Interviewer: How does a small helical protein hold a surface where greasy aromatic rings sit among charged side chains and loop backbone? That is the problem posed by this CBM-cenC domain-containing protein from the PVC group.

The target sequence: MRIRLHWVMGVLMACMLPAAQAELLNASFEESSDEEDWFSDQAKHWGRWGNWINRETGWTPTHSGDCLIGYHHWRIEEKTTSGIYQDVEGTPAGSECTFSVYVYKDPGTNCEYVELRLEPKGGGNAIASQFYKMSDLPKGKWKLISVTGRNEAEGLRVLIIVKPHQEGKREGAIKFDDASLECSQ

The starting 70-residue minibinder: LFPPDWTDTGKVDVIAEHMRKEVFEMLETAMEAAEALGLSEEEQKEIKEAVEDFDAEVREAIKALREAVQ

The predicted pose of the binder on its target:
Amino acid sequence: MRIRLHWVMGVLMACMLPAAQAELLNASFEESSDEEDWFSDQAKHWGRWGNWINRETGWTPTHSGDCLIGYHHWRIEEKTTSGIYQDVEGTPAGSECTFSVYVYKDPGTNCEYVELRLEPKGGGNAIASQFYKMSDLPKGKWKLISVTGRNEAEGLRVLIIVKPHQEGKREGAIKFDDASLECSQ
Amino acid sequence: LFPPDWTDTGKVDVIAEHMRKEVFEMLETAMEAAEALGLSEEEQKEIKEAVEDFDAEVREAIKALREAVQ
């Protein structure tokens, strides 16, 4: 009686099919866009909107490397969100993807929320969202936060979004470092 | 001065943001003055670089303070 080696190989291959490792470019924010600016720098490969959400160094210990993304809530006068995003190639159609990032909250920060979001590549309606109120975030410590969703198409947009305090004085800052994306079918 | 439930590292975070605000306000004031005086783009770049050098010194001071409280 022979053991079916191809069946064992098939089971091992099925058991060892890892989550598809979609490659976030510049996931630790260590690369600047082509024109570095100490006061308003943009992370290479990341789109950005809003105000005072910058690639920066030296003010807060990073989770890794030298640079992080900082959102300076005390400078925000507008009610609209700010954020960063990246369109990621190569996530398999129909895969379940988890987008994660470490977040660091200065004490006394009063933002309305942080949102992690998945959208179709190029934008569109949210596929998945995960919201974090200031009470969900430890002050002065890095915490991993995540959102999980399934996209029917190849590719995916990942977003980190901050909603400012809507009325009254805005205080504090929020920082992000070491993003990741893991997909599995 | 500080709520008693804040860690020493958290207090340094608040101090750092106050100092960073002052550096940003210094930059804004210097650049507004430079524009009002009609300084060239090269002269404005030199002023911005001087503020950036000061910013780096402030960050080193904050790093030292953060290390001292850990």
């Amino acid at each position: 009686m022979r053991i079916r080696l191809h069946w064992v190989m098939g089971v091992l291959m099925a058991c060892m099919l890892p989550a598809a490792q979609a490659e976030l470019l510049n996931a630790s924010f260590e690369e600047s866009s082509d024109e570095e600016d100490w006061f308003s720098d943009q992370a290479k490969h990341w789109g950005r909107w809003g105000n005072w959400i910058n690639r920066e160094t030296g003010w807060t210990p990073t989770h890794s490397g030298d640079c992080l993304i900082g959102y300076h809530h005390w400078r925000i006068e507008e009610k609209t969100t700010s954020g960063i995003y990246q369109d990621v190639e190569g996530t398999p159609a129909g895969s379940e993807c988890t987008f994660s990032v470490y977040v660091y909250k200065d004490p006394g920060t009063n933002c309305e929320y942080v949102e992690l979001r998945l959208e179709p590549k190029g934008g569109g309606n949210a596929i998945a969202s995960q919201f974090y109120k200031m009470s969900d975030l430890p002050k002065g410590k890095w915490k991993l936060i995540s959102v999980t969703g399934r996209n029917e198409a190849e590719g995916l947009r990942v977003l980190i979004i901050v909603k400012p305090h809507q009325e009254g004085k805005r205080e504090g800052a929020i920082k992000f470092d070491d993003a990741s994306l893991e997909c599995s079918q | 001065l500080f709520p008693p439930d804040w860690t020493d590292t958290g207090k340094v975070d608040v101090i750092a943001e106050h100092m960073r605000k002052e550096v940003f306000e210094m930059l804004e004031t210097a650049m507004e003055a430079a524009e009002a005086l009609g300084l060239s783009e090269e002269e404005q770049k030199e002023i911005k670089e001087a503020v950036e050098d000061f910013d780096a010194e402030v960050r080193e001071a904050i790093k030292a303070l953060r290390e001292a409280v850990q």

Designer: It has to cover the rings while leaving buried polar groups with partners. All structures and binding effects here are model predictions, so experiments might disagree.

Interviewer: Each round mutates the parent, the best binder so far. How does the V14L, R20P variant compare with the start?

Designer: It is predicted to bind more weakly, with no reliable pose. In the parent's first helix, V14 grazes target P107, while R20 forms a salt bridge with target E56 and hydrogen-bonds to H72. Proline can make neither bond and probably disturbs the helix.

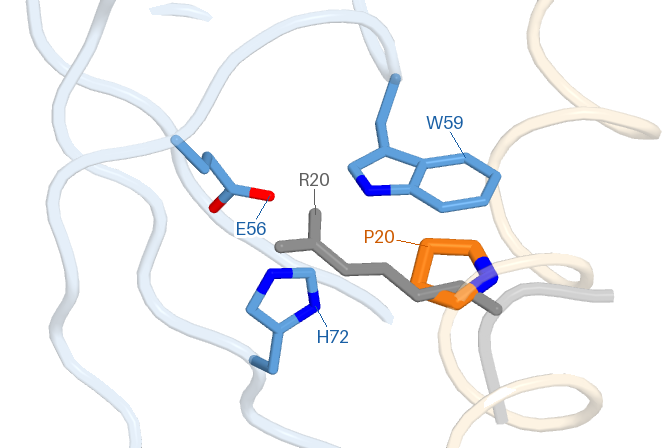
R20P beside target E56, W59 and H72, with the old side chain gray, the new orange and the target blue. The close-ups each come from a single predicted structure, whose polar contacts are dashed; the text follows the consensus of the predictions, so the two can differ.

Interviewer: Would binding be better or worse after R59Y and R66P?

Designer: Worse, the prediction says, and no pose is dependable. Both arginines, in the second helix, hydrogen-bond to target backbone, R59 at T57 and R66 at W59. The replacements may forfeit those bonds, and proline may bend the helix.

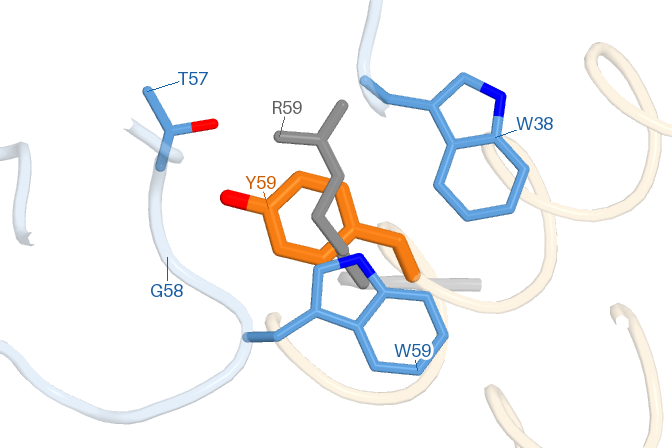
R59Y near target W38, T57, G58 and W59.

Interviewer: Do R20H, E52K and R59K hurt or help?

Designer: They help greatly in the model, making this the new parent. H20 gives up the salt bridge to target E56 and nestles among W59, H72 and W74, perhaps because a compact ring suits aromatic neighbors. Binder K52 still touches target W38, and K59 keeps the bond to T57's backbone. No single mutation can claim the gain.

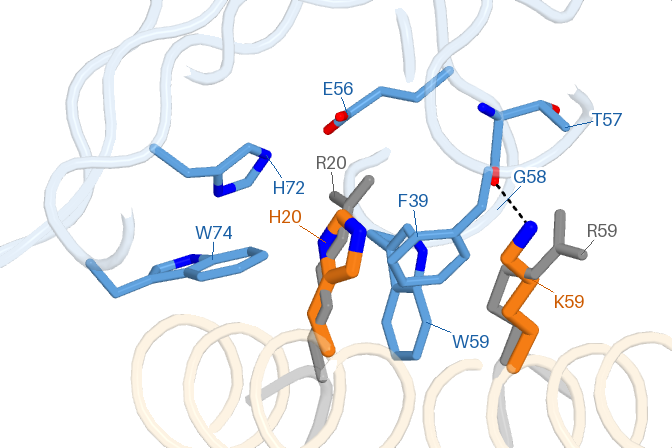
R20H and R59K with target T57, G58, W59, H72 and W74.

Interviewer: Could G10A, D13Y and F24L cost some grip?

Designer: Yes, the predicted grip loosens sharply. A10 loses glycine's faint contact with target P107, and Y13 lacks aspartate's hydrogen bond to target Y104. F24 lies against target F39, W52, W74 and R75, whereas leucine only brushes W52 and R75, plausibly leaving that patch underfilled.

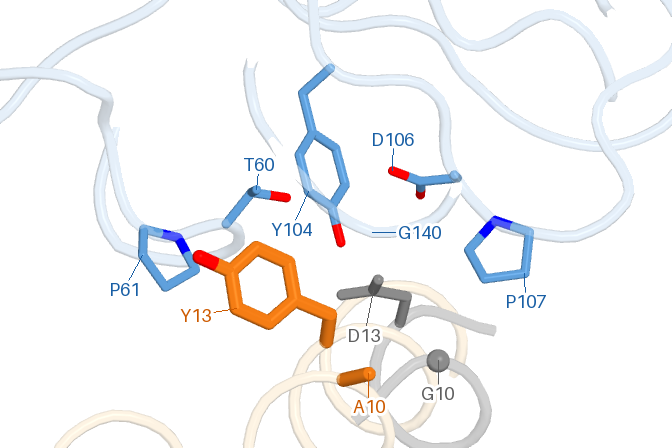
D13Y and G10A near target P61, Y104, D106 and P107.

Interviewer: Do E17N, H20Y, V23P and K52M improve or worsen binding?

Designer: They worsen predicted binding considerably. Binder N17 keeps hydrogen bonds to target H72 and W74, and Y20 adds bonds to N54 and R75, but M52 leaves target W38. P23 touches target W59, yet a mid-helix proline may cost more than the new bonds repay.

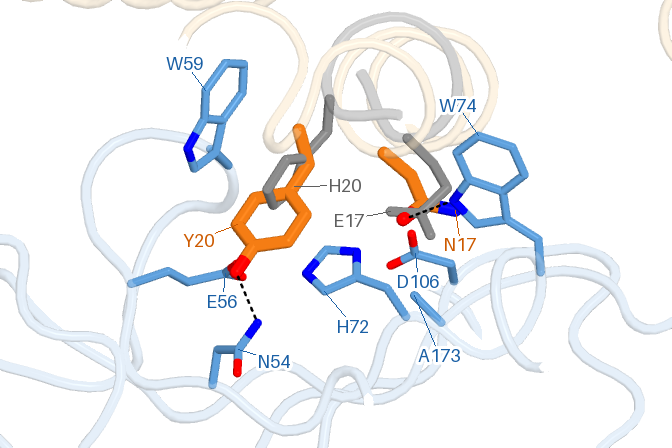
H20Y and E17N among target N54, E56, W59, H72 and W74.

Interviewer: Describe how the A16S, K52S, R66N variant binds.

Designer: More weakly than the parent, by prediction. Binder S16 gains a hydrogen bond to target W59's backbone, and S52 still touches W38. N66 stays against target P61 but loses arginine's bond to W59's backbone, perhaps for lack of reach.

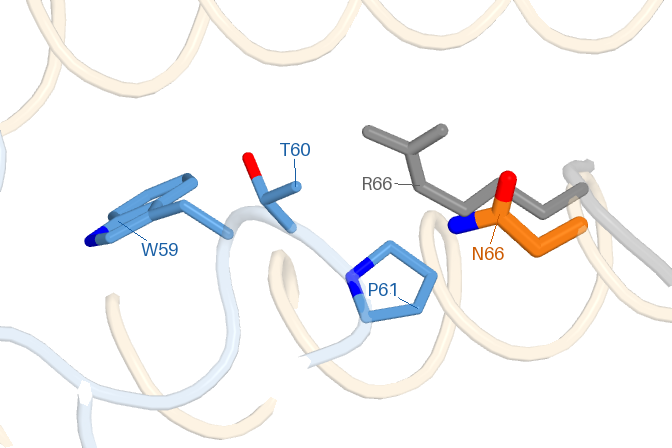
R66N beside target W59, T60 and P61.

Interviewer: Better or worse after W6L, E17K, K21F and K59Y?

Designer: Much worse, apparently, and the model finds no trustworthy pose. The parent's W6 covers target P107, K21 leans on W74, and K59 bonds to T57. E17 hydrogen-bonds to target H72 and W74, near K175, so reversing its charge is one suspect.

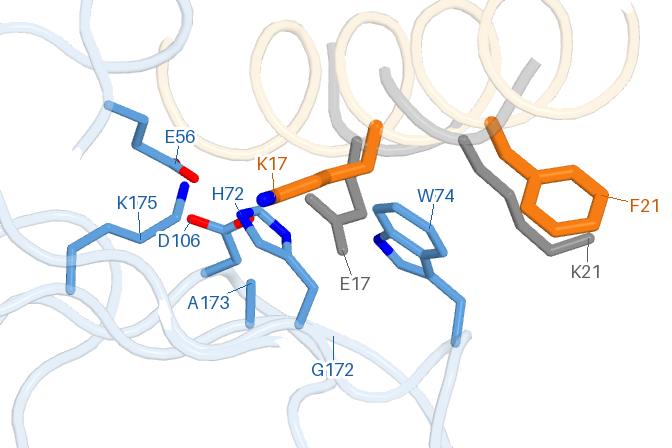
E17K and K21F laid onto the parent's pose, near target H72, W74 and K175.

Interviewer: Say whether L27P, K52A and R66L hurt or help.

Designer: They are predicted to hurt badly, leaving the pose uncertain. In the parent, L27 meets target F39 and K52 meets W38. Proline probably distorts the first helix, alanine offers less surface, and leucine cannot make R66's hydrogen bond.

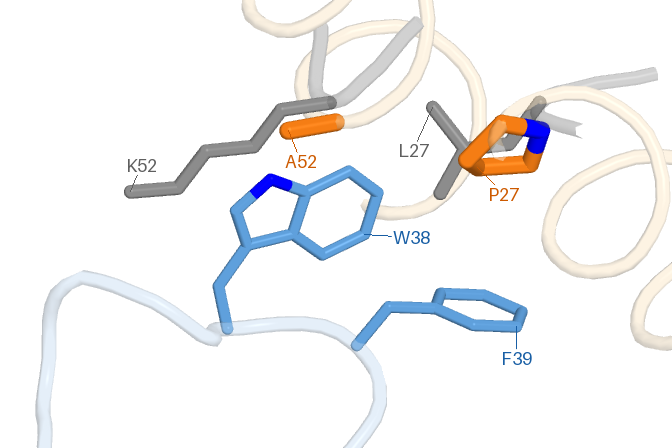
L27P and K52A laid onto the parent's pose, beside target W38 and F39.

Interviewer: Could W6Y, E17A, D55Y and K59R weaken the hold?

Designer: Yes, the modelled hold weakens greatly. Binder Y6 keeps target P107, Y55 spreads from W38 onto W59, and R59 retains the T57 bond. The clearest loss is at A17, which cannot hydrogen-bond to target H72 and W74, though its share is not isolated.

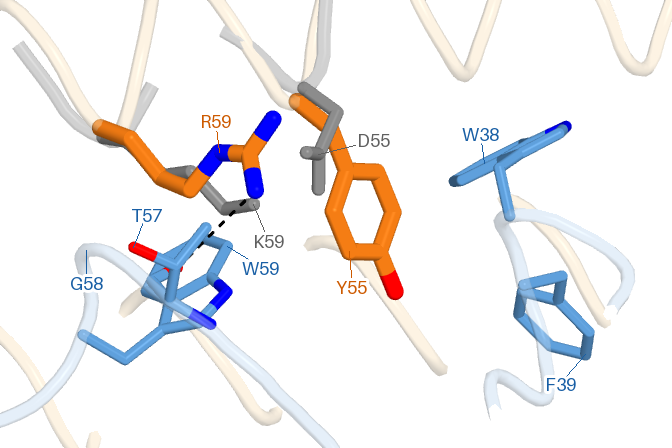
K59R and D55Y with target W38, T57, G58 and W59.

Interviewer: Can you tell me whether W6Y with G10D improves or worsens binding?

Designer: The pair improves predicted binding and is carried forward. In the binder's opening loop, Y6 still covers target P107 and adds a hydrogen bond to G108's backbone. Where glycine only grazed P107, D10 rests against it and forms a salt bridge with target K139. Binder E17 also pairs with target K175. These polar links probably secure this end of the binder.

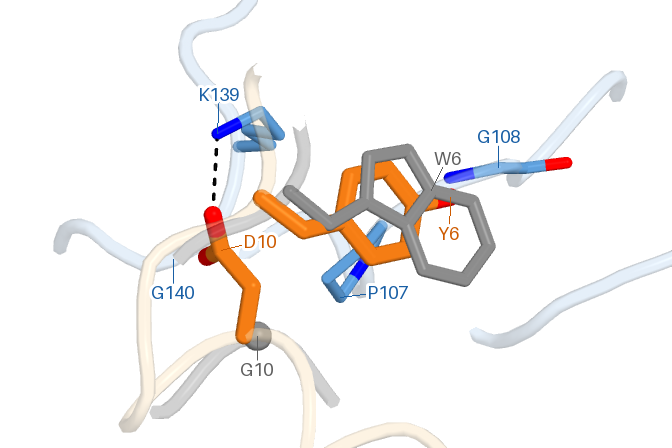
W6Y and G10D beside target P107, G108 and K139.

Interviewer: How does the F24W, E28M variant compare?

Designer: It is expected to bind about as the parent does, so the parent stays. W24 meets the same target F39, W52 and R75 as phenylalanine, suggesting either ring serves. Binder position 28 has no lasting contact before or after.

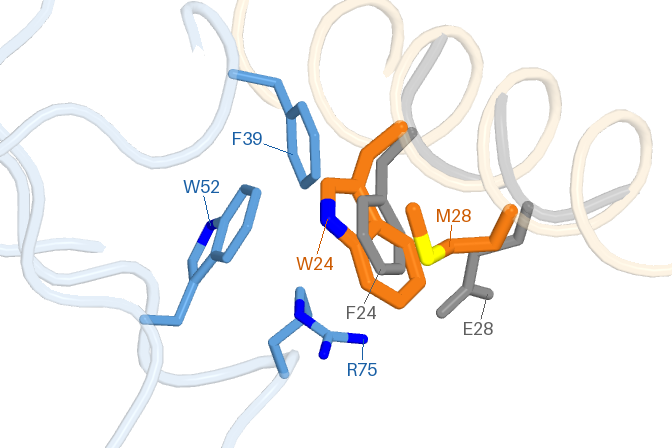
F24W and E28M near target F39, W52 and R75.

Interviewer: After D13R, K21Q and K59Y, would the binder fare better or worse?

Designer: Far worse, in the model. Binder R13 trades the hydrogen bond to target Y104 for bonds to W59 and T60 and a salt bridge with D106, but approaches positive K175. Q21 keeps target W74, while Y59 loses the T57 bond. The lost bonds may outweigh the new ones.

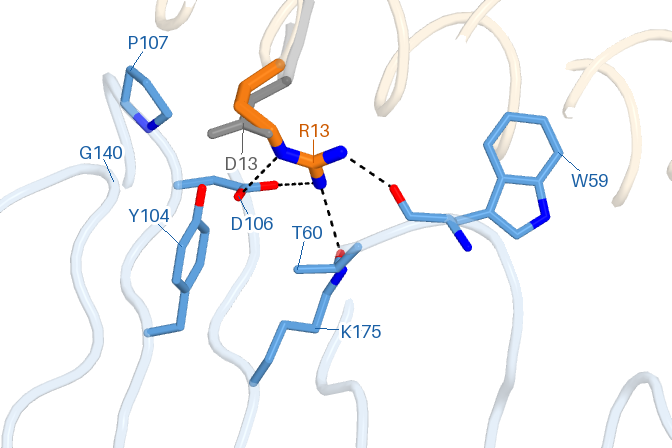
D13R among target W59, T60, Y104, D106 and K175.

Interviewer: Do P4E, V23I, D55A and E57K hurt or help?

Designer: They help, by prediction, giving a new parent. Binder position 23 shifts from target F39 to W59, and A55 keeps W38 without placing a charge against the ring. Binder V51 and I62 gain contact with target F39 and W59, respectively. Better nonpolar fit is a plausible cause, though E4 and K57, neither in steady contact, could act indirectly.

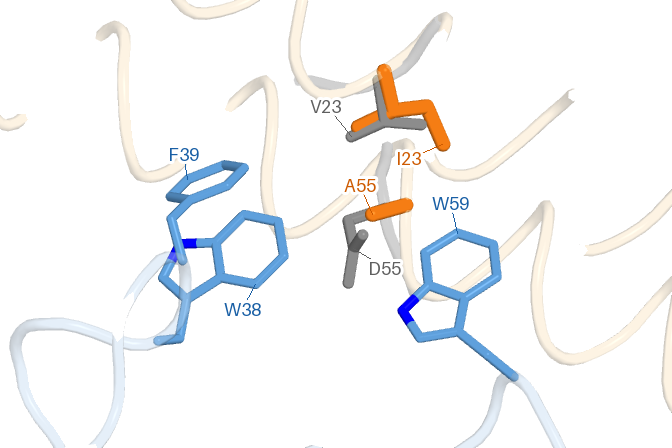
D55A and V23I with target W38, F39 and W59.

Interviewer: Could E4P, Y6D, T9E and H20R cost any grip?

Designer: Yes, a great deal of predicted grip. Binder positions 4 and 9 stay clear of the target. D6 pairs with target K139 but abandons P107 and G108, and R20 regains E56 while binder I23 slips off target W59. Salt bridges seem a poor exchange for that fit.

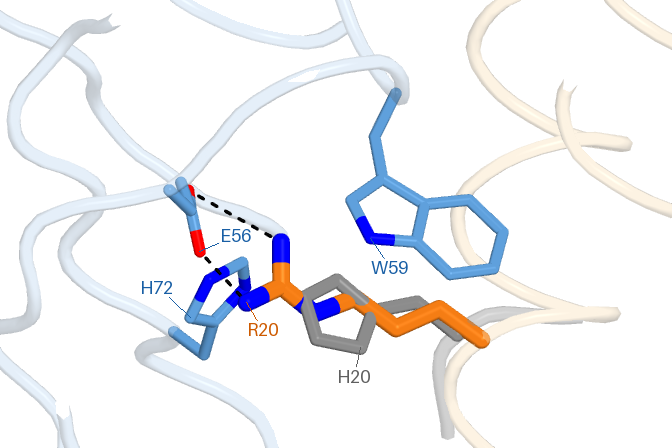
H20R beside target E56, W59 and H72.

Interviewer: Do I23L, F24K and R66H improve or worsen things?

Designer: They worsen computed binding, though the local contacts hardly explain why. Binder L23 keeps target W59, K24 keeps W52 and R75, and H66 keeps its backbone bond. Lysine may be uncomfortable beside positive R75, and farther off the binder's opening loop loses hydrogen bonds to target G108 and K139.

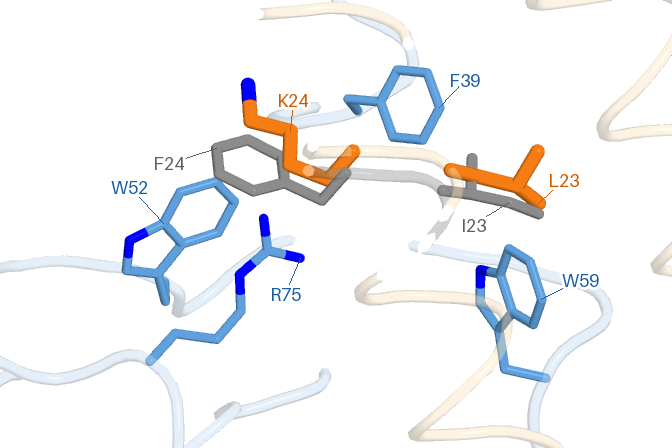
F24K and I23L near target F39, W52, W59 and R75.

Interviewer: Describe the D5T, E17Q, E28S, K48G variant.

Designer: It should bind more weakly, the model says. Binder T5 loses a backbone hydrogen bond to target K139. Q17 bonds to target D106 instead of H72, W74 and K175, and S28 drops the salt bridge this parent makes with target R75. G48 remains marginal near target W38, and glycine may loosen its helix.

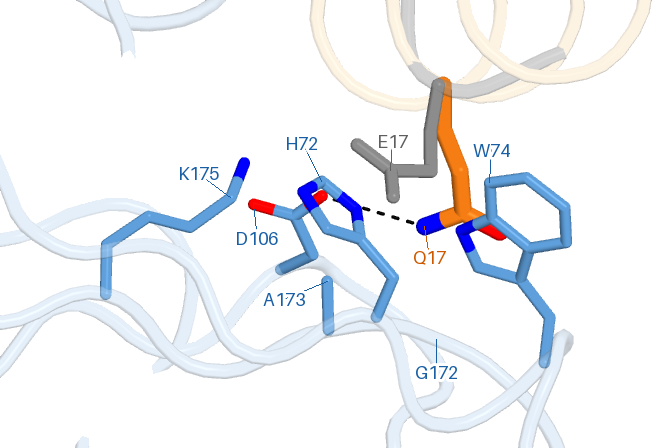
E17Q among target H72, W74, D106 and K175.

Interviewer: Better or worse after H20R, I23T and Q44K?

Designer: Predicted to be worse. Binder R20 again pairs with target E56, but the smaller, polar T23 only skims target W59, where isoleucine sat firmly. Binder position 44 makes no steady contact either way. Arginine's salt bridge evidently does not rescue the combination.

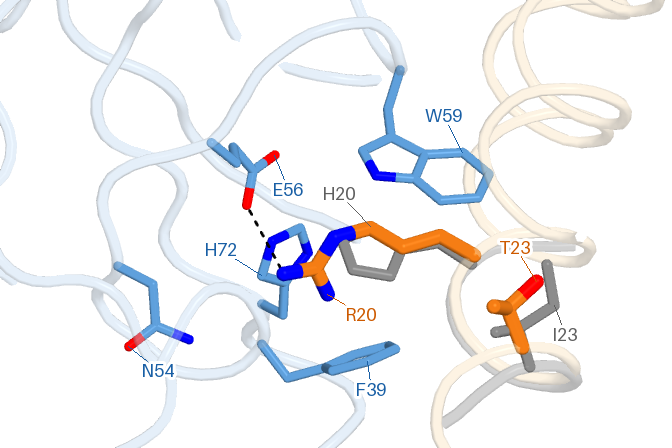
H20R and I23T near target E56, W59 and H72.

Interviewer: Which design comes out best overall?

Designer: The one carrying P4E, W6Y, G10D, R20H, V23I, E52K, D55A, E57K and R59K. It is predicted to bind far better than the start, with a confidently modelled interface.

Its sequence: LFPEDYTDTDKVDVIAEHMHKEIFEMLETAMEAAEALGLSEEEQKEIKEAVKDFAAKVKEAIKALREAVQ

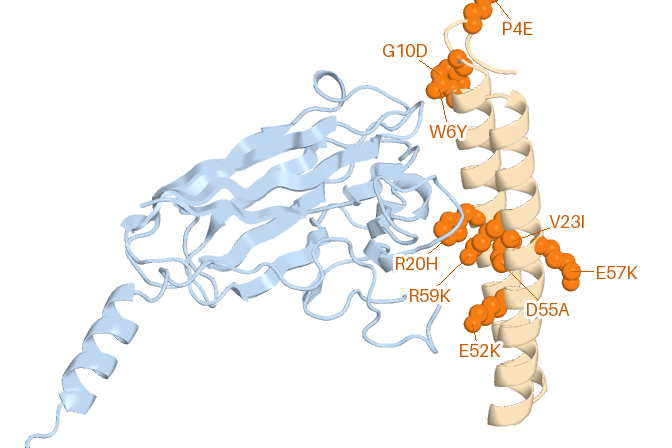
The final complex, with the target pale blue, the binder pale orange and side chains that differ from the start as orange spheres.

Interviewer: So what does this target want?

Designer: The predictions favor covering its aromatic rings: binder H20, I23, V58 and I62 around target W59, an aromatic at 24 against W52 and R75, L27 and V51 on F39, and K52 and A55 on W38.

Around that core they favor well-placed polar groups. Binder Y6 and D10 hold the target's P107, G108 and K139, D13 bonds to Y104, and E17 engages H72, W74 and K175. Binder K59 and R66 reach target backbone.

They disfavor helical prolines, tyrosine at binder position 59, replacing D13 or E17, and trading close fit for a salt bridge. Since the mutations come in groups, each of these preferences remains an inference.